Nanobody designs against an ArnR1-like winged helix-turn-helix protein

The target is an ArnR1-like winged helix-turn-helix domain-containing protein from a Desulfurococcaceae archaeon.

Target sequence, possibly a single domain: MMKRCIHDVVYDILLSITNAGRPLKSRVCLASNLPLDRCERLLKVMEEYGLIYSRIIEGRRVYVLTERGYQYMGIYESLRDIFPLHYKPT

Starting nanobody, numbered sequentially along the chain: QVQLQESGGGLVQAGGSLRLSCAASGNISSIVFMGWYRQAPGKEREFVAGITKSRTFYADSVKGRFTISRDNAKNTVYLQMNSLKPEDTAVYYCAAFTLLGAKWYWGQGTQVTVSS

Structure prediction before any mutation:
């Protein structure tokens, strides 16, 4: 059984942020299927590399994709189109 | 190497509709993301809607009112804007990211003005 690589996980997180009406850390991490501590560390790295940014709204952290976040999603899909290994549903 | 031409902007009353078009030409085979951004006077440019090969994306402020679509035969992306509000007034820019050269291309913008 093939596990998700880091790029699959990052894509899933970015997608969950775009699909959520209010992408709170807890909701995004629940959708990630990662342990919470790993998800929180990954979100911090994704923010540091400029794929997402966060805002405090009503005392809670909400995430938003940057242009680099959308760029990442497009590149990922191009790779999957060239070599369609279906590790999981998109 | 990629040229983006927007059209379809204009003046419309609140509650009305407009359809924006963005025609892409040149070396377009490596485009992996296209989208619409907007900038109102005195504000930062903000994301409106985007499209990849498999998905569409929307800013919360436009969900349910705007629809992005693509006609691959014409290499054109559309933004159908319904239920327009005065706060939608902005210059709308088409953007594309190409994998070849790893570069963003931007159109010149089209003005949308929504009067109350």
């Amino acid at each position: 059984m093939m596990k998700r690589c880091i790029h699959d996980v990052v894509y899933d997180i970015l997608l969950s942020i775009t699909n959520a009406g209010r992408p709170l850390k807890s909701r995004v991490c629940l959708a990630s299927n990662l342990p919470l501590d790993r998800c929180e560390r990954l979100l911090k790295v994704m923010e540091e590399y400029g794929l997402i940014y966060s805002r405090i709204i009503e005392g809670r952290r909400v995430y938003v994709l940057t242009e680099r976040g959308y760029q990442y999603m497009g590149i990922y899909e191009s790779l999957r189109d060239i070599f369609p290994l279906h590790y999981k549903p998109t | 190497q990629v040229q983006l031409q927007e059209s379809g902007g204009g003046l419309v009353q609140a509650g009305g509709s407009l359809r924006l078009s963005c025609a892409a030409s040149g070396n377009i085979s490596s485009i992996v993301f296209m989208g619409w951004y907007r900038q109102a006077p005195g504000k930062e440019r903000e994301f409106v809607a985007g499209i990849t090969k498999s998905r569409t994306f929307y800013a919360d402020s436009v969900k349910g009112r705007f629809t992005i679509s693509r006609d691959n035969a014409k290499n054109t992306v559309y933004l159908q804007m319904n239920s327009l509000k005065p706060e939608d007034t902005a210059v709308y820019y088409c953007a594309a990211f190409t994998l070849l050269g790893a570069k963003w291309y931007w159109g010149q913008g089209t003005q949308v003005t929504v009067s109350s």

All structures and binding effects described here are computed, not measured.

1. Thr52 to Leu, Lys53 to Leu and Arg55 to Lys in CDR2, with Trp104 to Tyr in CDR3, come out far behind the starting design in the prediction. The original side chains form hydrogen bonds or a salt bridge with target Glu77, Asp81, Tyr11 and Gln71, respectively. No reliable pose emerges, possibly because leucine side chains cannot bond to the acidic residues. The start remains the incumbent, the best design so far and the base for further edits.

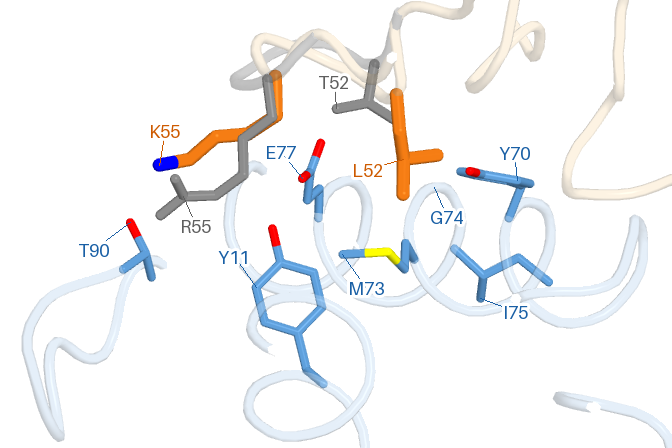
Thr52 to Leu and Arg55 to Lys laid onto the earlier pose, old side chains gray and new ones orange, with target residues including Tyr11 and Glu77 in blue. In every panel, a dashed line is a polar contact in that particular model; a bond that most other predictions lack is treated as absent in the text.

2. Lys53 to Arg and Ser54 to Arg in CDR2, with Leu100 to Ser in CDR3, are predicted to strengthen binding. Both CDR2 positions keep their backbone hydrogen bonds to target Glu77. Arg54 gives up the serine's side-chain bond but lies against Glu77 and takes over the salt bridge to target Asp81, while Arg53 rests on target Ser78. Long, positive side chains plausibly suit this acidic stretch of helix. Position 100 makes no lasting contact either way. This design becomes the incumbent.

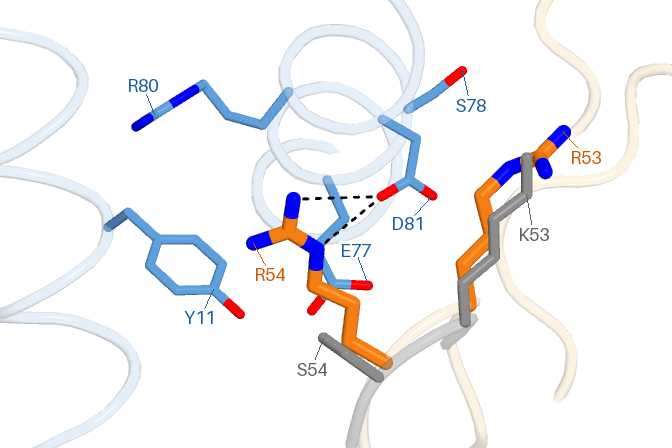
Ser54 to Arg and Lys53 to Arg beside target Glu77, Ser78 and Asp81.

3. The calculation strongly disfavors Thr52 to Tyr, Arg54 to His, Arg55 to Tyr and Trp104 to Arg. The binder cannot be placed with confidence, so its new contacts are unknown. Tyrosine may be too large where Thr52 bonds to target Glu77, and a mostly neutral histidine is unlikely to preserve the salt bridge to target Asp81.

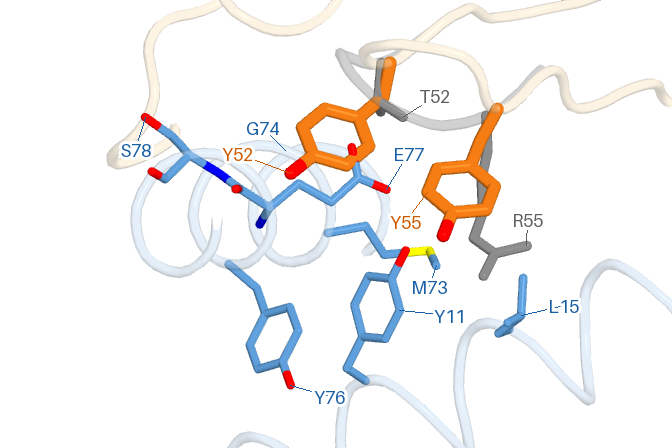
Thr52 to Tyr and Arg55 to Tyr on the earlier pose, near target Tyr11, Leu15 and Glu77.

4. With Val32 to Ile in CDR1 and Arg53 to Phe and Phe57 to Tyr in CDR2, the design is predicted to bind much worse. In the incumbent, Val32 meets target Gly74, Arg53 meets Ser78, and Phe57 nestles among target Thr18, Tyr70 and Met73. An added hydroxyl may fit that largely nonpolar patch poorly, but there is no dependable pose to confirm it.

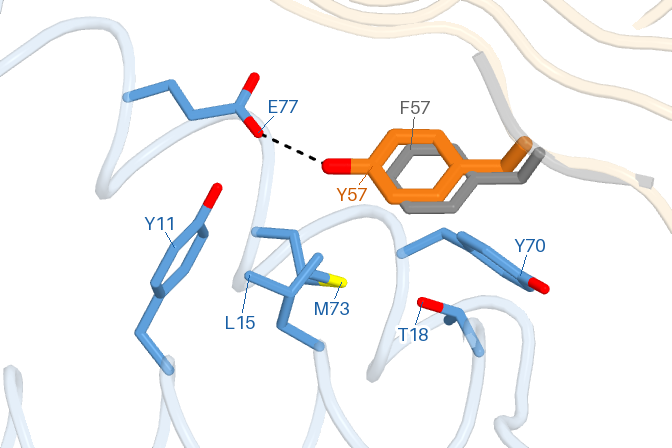
Phe57 to Tyr with target Thr18, Tyr70 and Met73.

5. Ile28 to Val, Arg55 to Asn, Phe57 to Ala and Thr98 to Ser are predicted to weaken binding. Asn55 keeps the contacts with target Tyr11 and Leu15 and adds a hydrogen bond to Glu77, while binder positions 28 and 98 have no steady partner. Ala57 still touches target Thr18 and Tyr70 but loses Met73. The missing ring is the likeliest cost, apparently outweighing a new bond from binder Lys63 to the backbone of target Ala20.

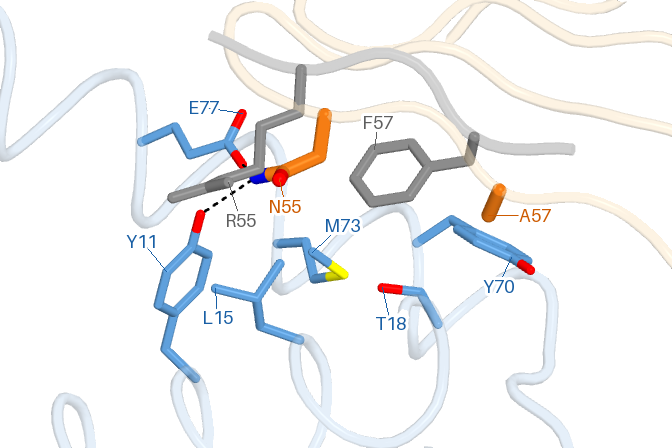
Arg55 to Asn and Phe57 to Ala near target Tyr11, Thr18, Tyr70, Met73 and Glu77.

6. Arg53 to His, Arg54 to Lys and Arg55 to Trp come out behind in the prediction. Trp55 preserves the contacts with target Tyr11 and Leu15, and His53 hydrogen-bonds to target Asp81. However, positions 53 and 54 lose their backbone bonds to target Glu77, and Lys54 does not retain the salt bridge. Positive charge alone seems insufficient to hold this loop in place.

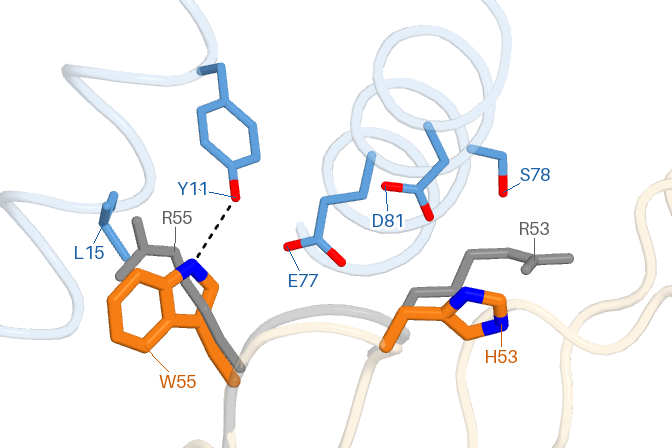
Arg55 to Trp and Arg53 to His beside target Tyr11, Leu15, Glu77 and Asp81.

7. Thr52 to Lys, Arg55 to Tyr, Phe57 to Tyr and Trp104 to Ser are predicted to destabilize the complex severely. They replace side chains that engage target Glu77, Tyr11, Tyr70 and Gln71, respectively, and no trustworthy pose results. With so much of the interface altered, no single edit can be blamed.

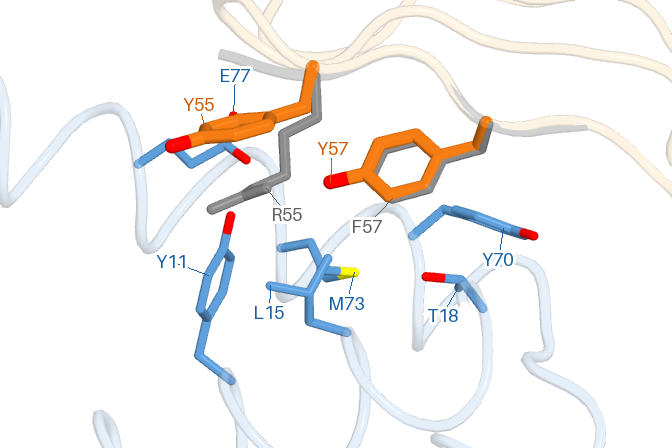
Phe57 to Tyr and Arg55 to Tyr overlaid on the earlier pose, with target Tyr11, Leu15, Thr18 and Tyr70.

8. Val32 to Ser, Arg54 to Phe, Arg55 to Phe and, in CDR3, Phe97 to Tyr are heavily disfavored by the calculation. The placement is uncertain, but phenylalanine can supply neither the salt bridge to target Asp81 nor the hydrogen bond to target Tyr11. The other edits add hydroxyls where the incumbent lays nonpolar side chains against target Gly74, Gln71 and Ile75.

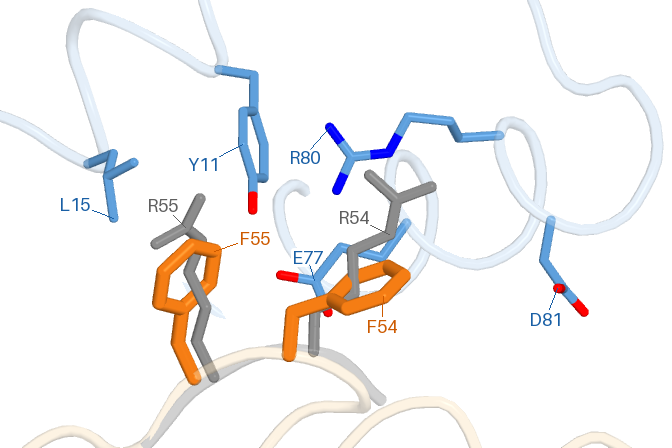
Arg54 to Phe and Arg55 to Phe near target Tyr11, Glu77 and Asp81.

9. Arg55 to Asn, Thr98 to Ser and Trp104 to Ala come out ahead in the prediction. Asn55 leaves target Leu15 but hydrogen-bonds to both Tyr11 and Glu77, a role suited to an amide that can donate and accept. The Ser98 backbone bonds to target Gln71, and binder Val32 gains packing against Gln71 and Ile75. These gains may offset the lost tryptophan contacts, as Ala104 only grazes target Glu67. This is the new incumbent. Design 5 shares Asn55 and Ser98, which adds to the suspicion that Ala57 is the liability there.

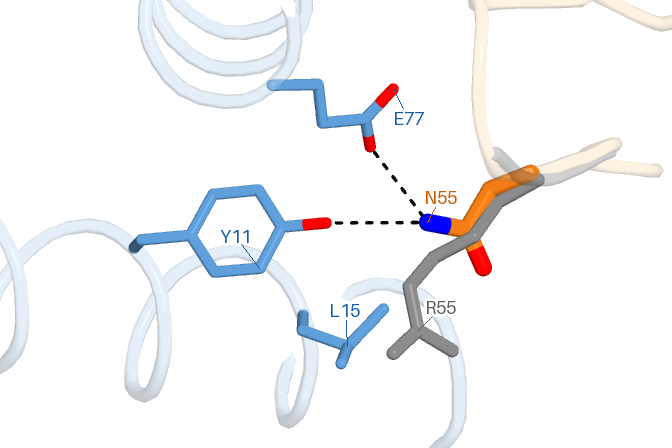
Arg55 to Asn with target Tyr11, Leu15 and Glu77.

10. Predicted binding is far worse after Arg53 to Tyr, Asn55 to Ile and Phe57 to Met. In the incumbent, Arg53 now forms a salt bridge with target Asp81, which tyrosine cannot do. Isoleucine likewise cannot reproduce the Asn55 hydrogen bonds, and methionine lacks the flat ring that lies against target Tyr70. Without a credible pose, these remain possible reasons.

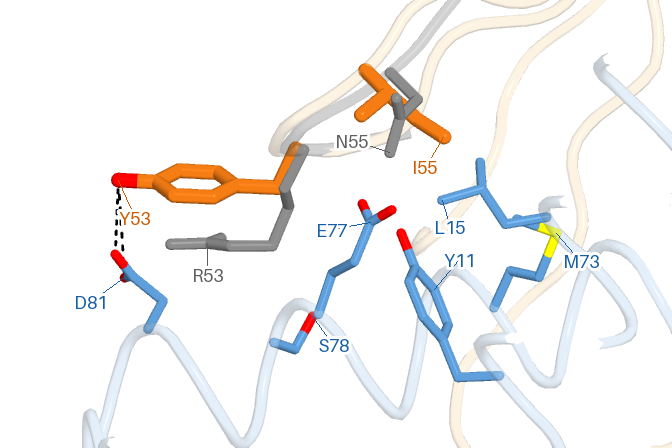
Arg53 to Tyr and Asn55 to Ile beside target Tyr11, Glu77, Ser78 and Asp81.

11. Phe33 to Ile in CDR1, Arg53 to Asn and Leu99 to Asn are predicted to weaken binding greatly. Ile33 still meets target Tyr70, although binder Phe97 loses that contact. Asn53 reduces the salt bridge with target Asp81 to a neutral hydrogen bond and loses the arginine's packing. Position 99 is marginal before and after, so the smaller side chains at 33 and 53 are the likelier causes.

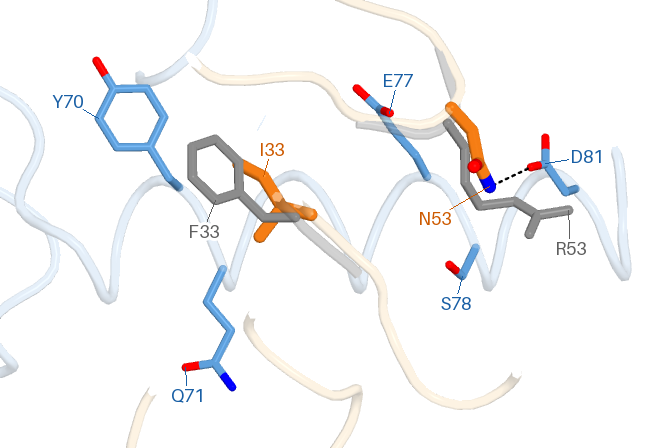
Arg53 to Asn and Phe33 to Ile near target Tyr70, Glu77 and Asp81.

12. Phe57 to Asn, together with Gly101 to Ser, Ala102 to Asn and Lys103 to Gln in CDR3, falls far behind in the prediction. No clear binding mode is found. A small polar amide probably covers target Thr18, Tyr70 and Met73 poorly, and replacing Gly101 could disturb its backbone bond to target Gln71.

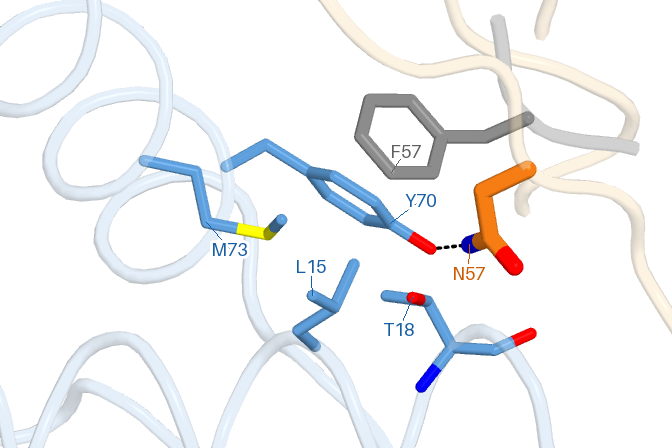
Phe57 to Asn with target Leu15, Thr18, Tyr70 and Met73.

13. The calculation sharply disfavors Phe57 to His, Phe97 to Tyr and Leu99 to Ile. Yet His57 keeps its packing partners and adds a hydrogen bond to target Thr18. Tyr97 loses target Tyr70 but bonds to Glu67, and Ile99 settles against target Ile75. These contacts do not explain so large a drop, though burying polar groups may cost more than the new bonds return.

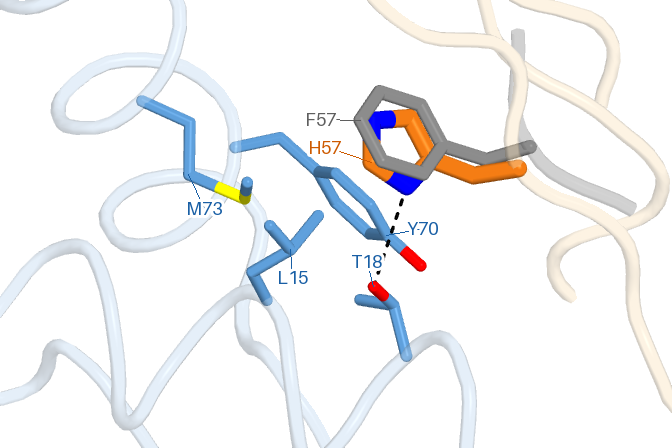
Phe57 to His beside target Thr18, Tyr70 and Met73.

14. Ala102 to Asn, Lys103 to Gln and Ala104 to Trp leave predicted binding about unchanged. The restored tryptophan covers target Glu67 and Gln71 and hydrogen-bonds to the latter, but binder Val32 and Phe97 lose some packing, perhaps cancelling the gain. Positions 102 and 103 have no persistent contacts. The incumbent stays, with Ala104.

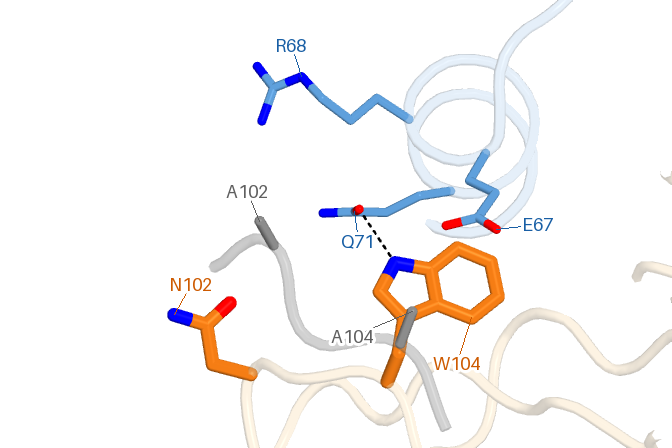
Ala104 to Trp and Ala102 to Asn near target Glu67, Arg68 and Gln71.

15. Ser30 to Gly in CDR1, with Leu99 to Glu, Ala102 to Asn and Ala104 to Trp, is predicted to stabilize the complex. Where Leu99 only brushes target Gln71 and Ile75, Glu99 hydrogen-bonds to target Ser78. Trp104 regains its contacts and Phe97 picks up target Ile75, while Val32, Thr52 and Arg53 lose some packing. Since Asn102 and Trp104 bring no net gain in design 14, Glu99 is a plausible contributor, though Gly30 could act without touching the target. All four edits pass into the incumbent.

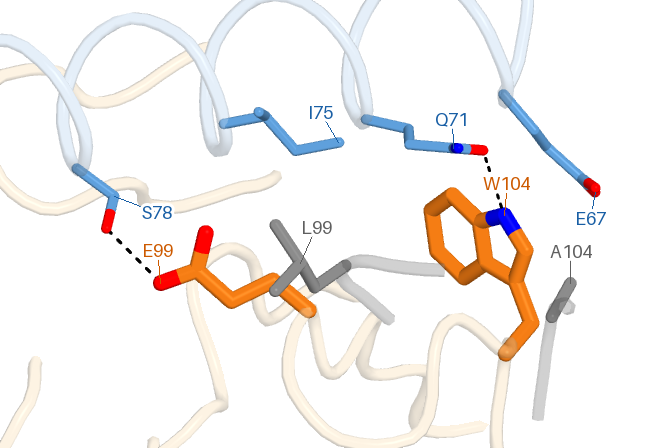
Ala104 to Trp and Leu99 to Glu with target Glu67, Gln71, Ile75 and Ser78.

16. The design with Arg53 to Lys, Phe57 to Leu and Trp104 to Ser is predicted to bind worse. Lys53 keeps the salt bridge to target Asp81 but loses Ser78, and Leu57 reaches the same partners as phenylalanine. Ser104 lets go of target Gln71 and scarcely reaches Glu67, while binder Phe97 shifts from target Gln71 and Ile75 to Glu67 and Tyr70. Thinner packing overall may account for the loss.

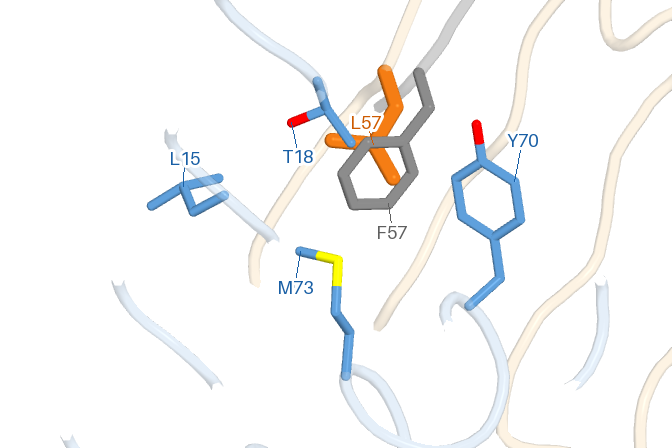
Phe57 to Leu near target Thr18, Tyr70 and Met73.

17. Val32 to Ser, Phe33 to Tyr and Asn55 to Gly are predicted to destabilize the complex greatly. The pose is unresolved. The CDR1 edits add polarity where the binder presses against target Gly74 and Tyr70, and glycine removes the amide that links target Tyr11 and Glu77. Either could be responsible.

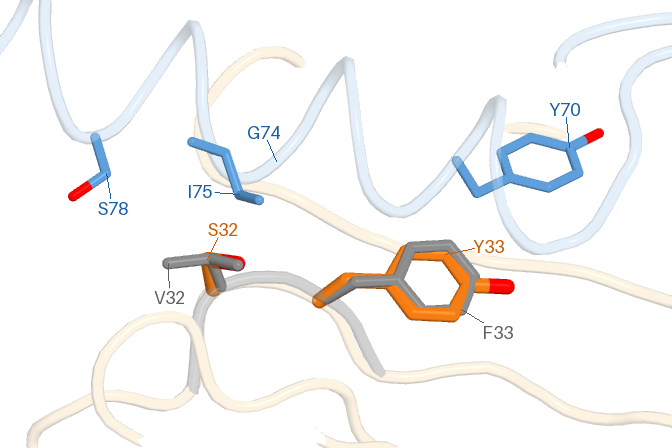
Val32 to Ser and Phe33 to Tyr laid onto the earlier pose, beside target Tyr70, Gly74 and Ile75.

18. Phe33 to Leu, Arg53 to Lys, Phe57 to Tyr and Glu99 to Lys end up far behind in the prediction. The binder has no convincing placement. Lys53 is compatible with a defined pose at the start and in design 16, so suspicion falls on the altered rings next to target Tyr70 or the charge reversal beside target Ser78.

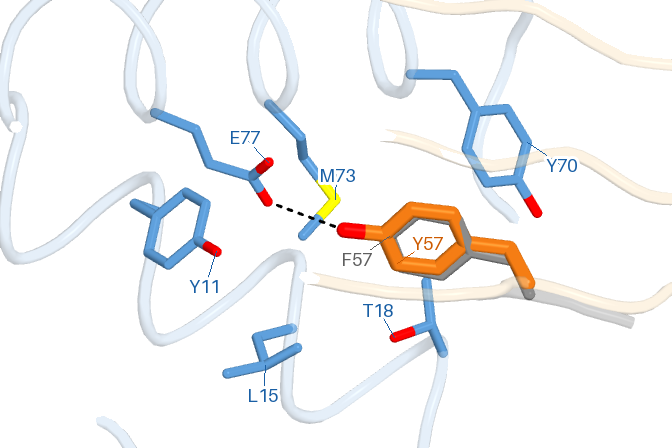
Phe57 to Tyr with target Leu15, Thr18, Tyr70 and Met73.

19. Thr52 to Ile, Arg54 to Gln and Asn55 to Phe are strongly disfavored by the calculation. The edits remove the hydroxyl and amide that bond to target Glu77, along with a charge that pairs with target Asp81. No reliable pose remains, consistent with a dependence on this polar network.

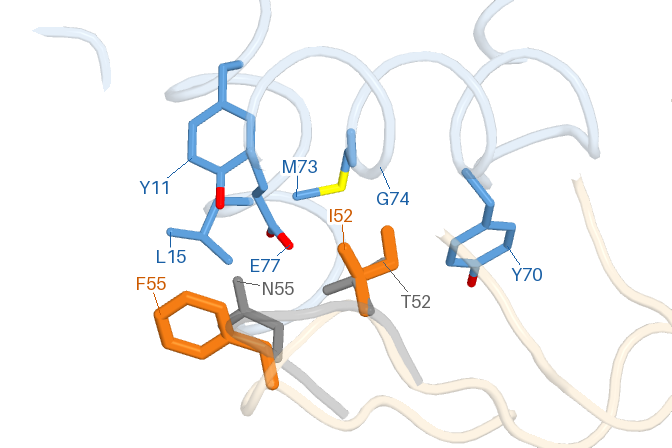
Asn55 to Phe and Thr52 to Ile on the earlier pose, near target Tyr11, Met73, Gly74 and Glu77.

Design 15 is the best overall and is predicted to bind far better than the start, with moderate confidence in its modelled interface. It carries Ser30 to Gly, Lys53 to Arg, Ser54 to Arg, Arg55 to Asn, Thr98 to Ser, Leu99 to Glu, Leu100 to Ser and Ala102 to Asn.

Final sequence: QVQLQESGGGLVQAGGSLRLSCAASGNISGIVFMGWYRQAPGKEREFVAGITRRNTFYADSVKGRFTISRDNAKNTVYLQMNSLKPEDTAVYYCAAFSESGNKWYWGQGTQVTVSS

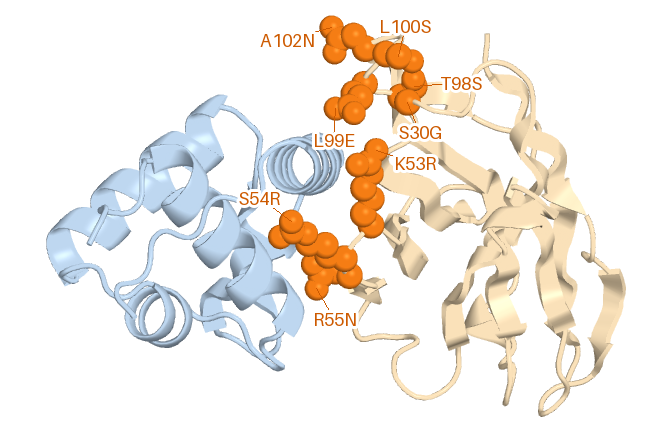
The final complex, target pale blue and binder pale orange, with side chains that differ from the start as orange spheres.

Because the edits come in groups, preferences at single positions are inferences. Around target Tyr11, Glu77 and Asp81, the predictions favor a polar CDR2: a small hydroxyl-bearing Thr52, arginines at 53 and 54 for salt bridges, and an amide at 55. Across target Thr18 and the helix face from Tyr70 to Ile75, they favor nonpolar packing by binder Val32, Phe33, Phe57 and Phe97. The unedited framework adds Phe47 against target Tyr70, and Tyr37, Arg45 and Trp106 around target Glu67. Parts of CDR3 are more permissive: glutamate at 99 can reach target Ser78, and both tryptophan and alanine at 104 appear in improved designs.

The predictions disfavor designs that enlarge binder position 52, remove the positive charge at 53 or 54, or replace Val32, Phe33, Phe57 or Phe97, even with a close relative that offers an extra hydrogen bond.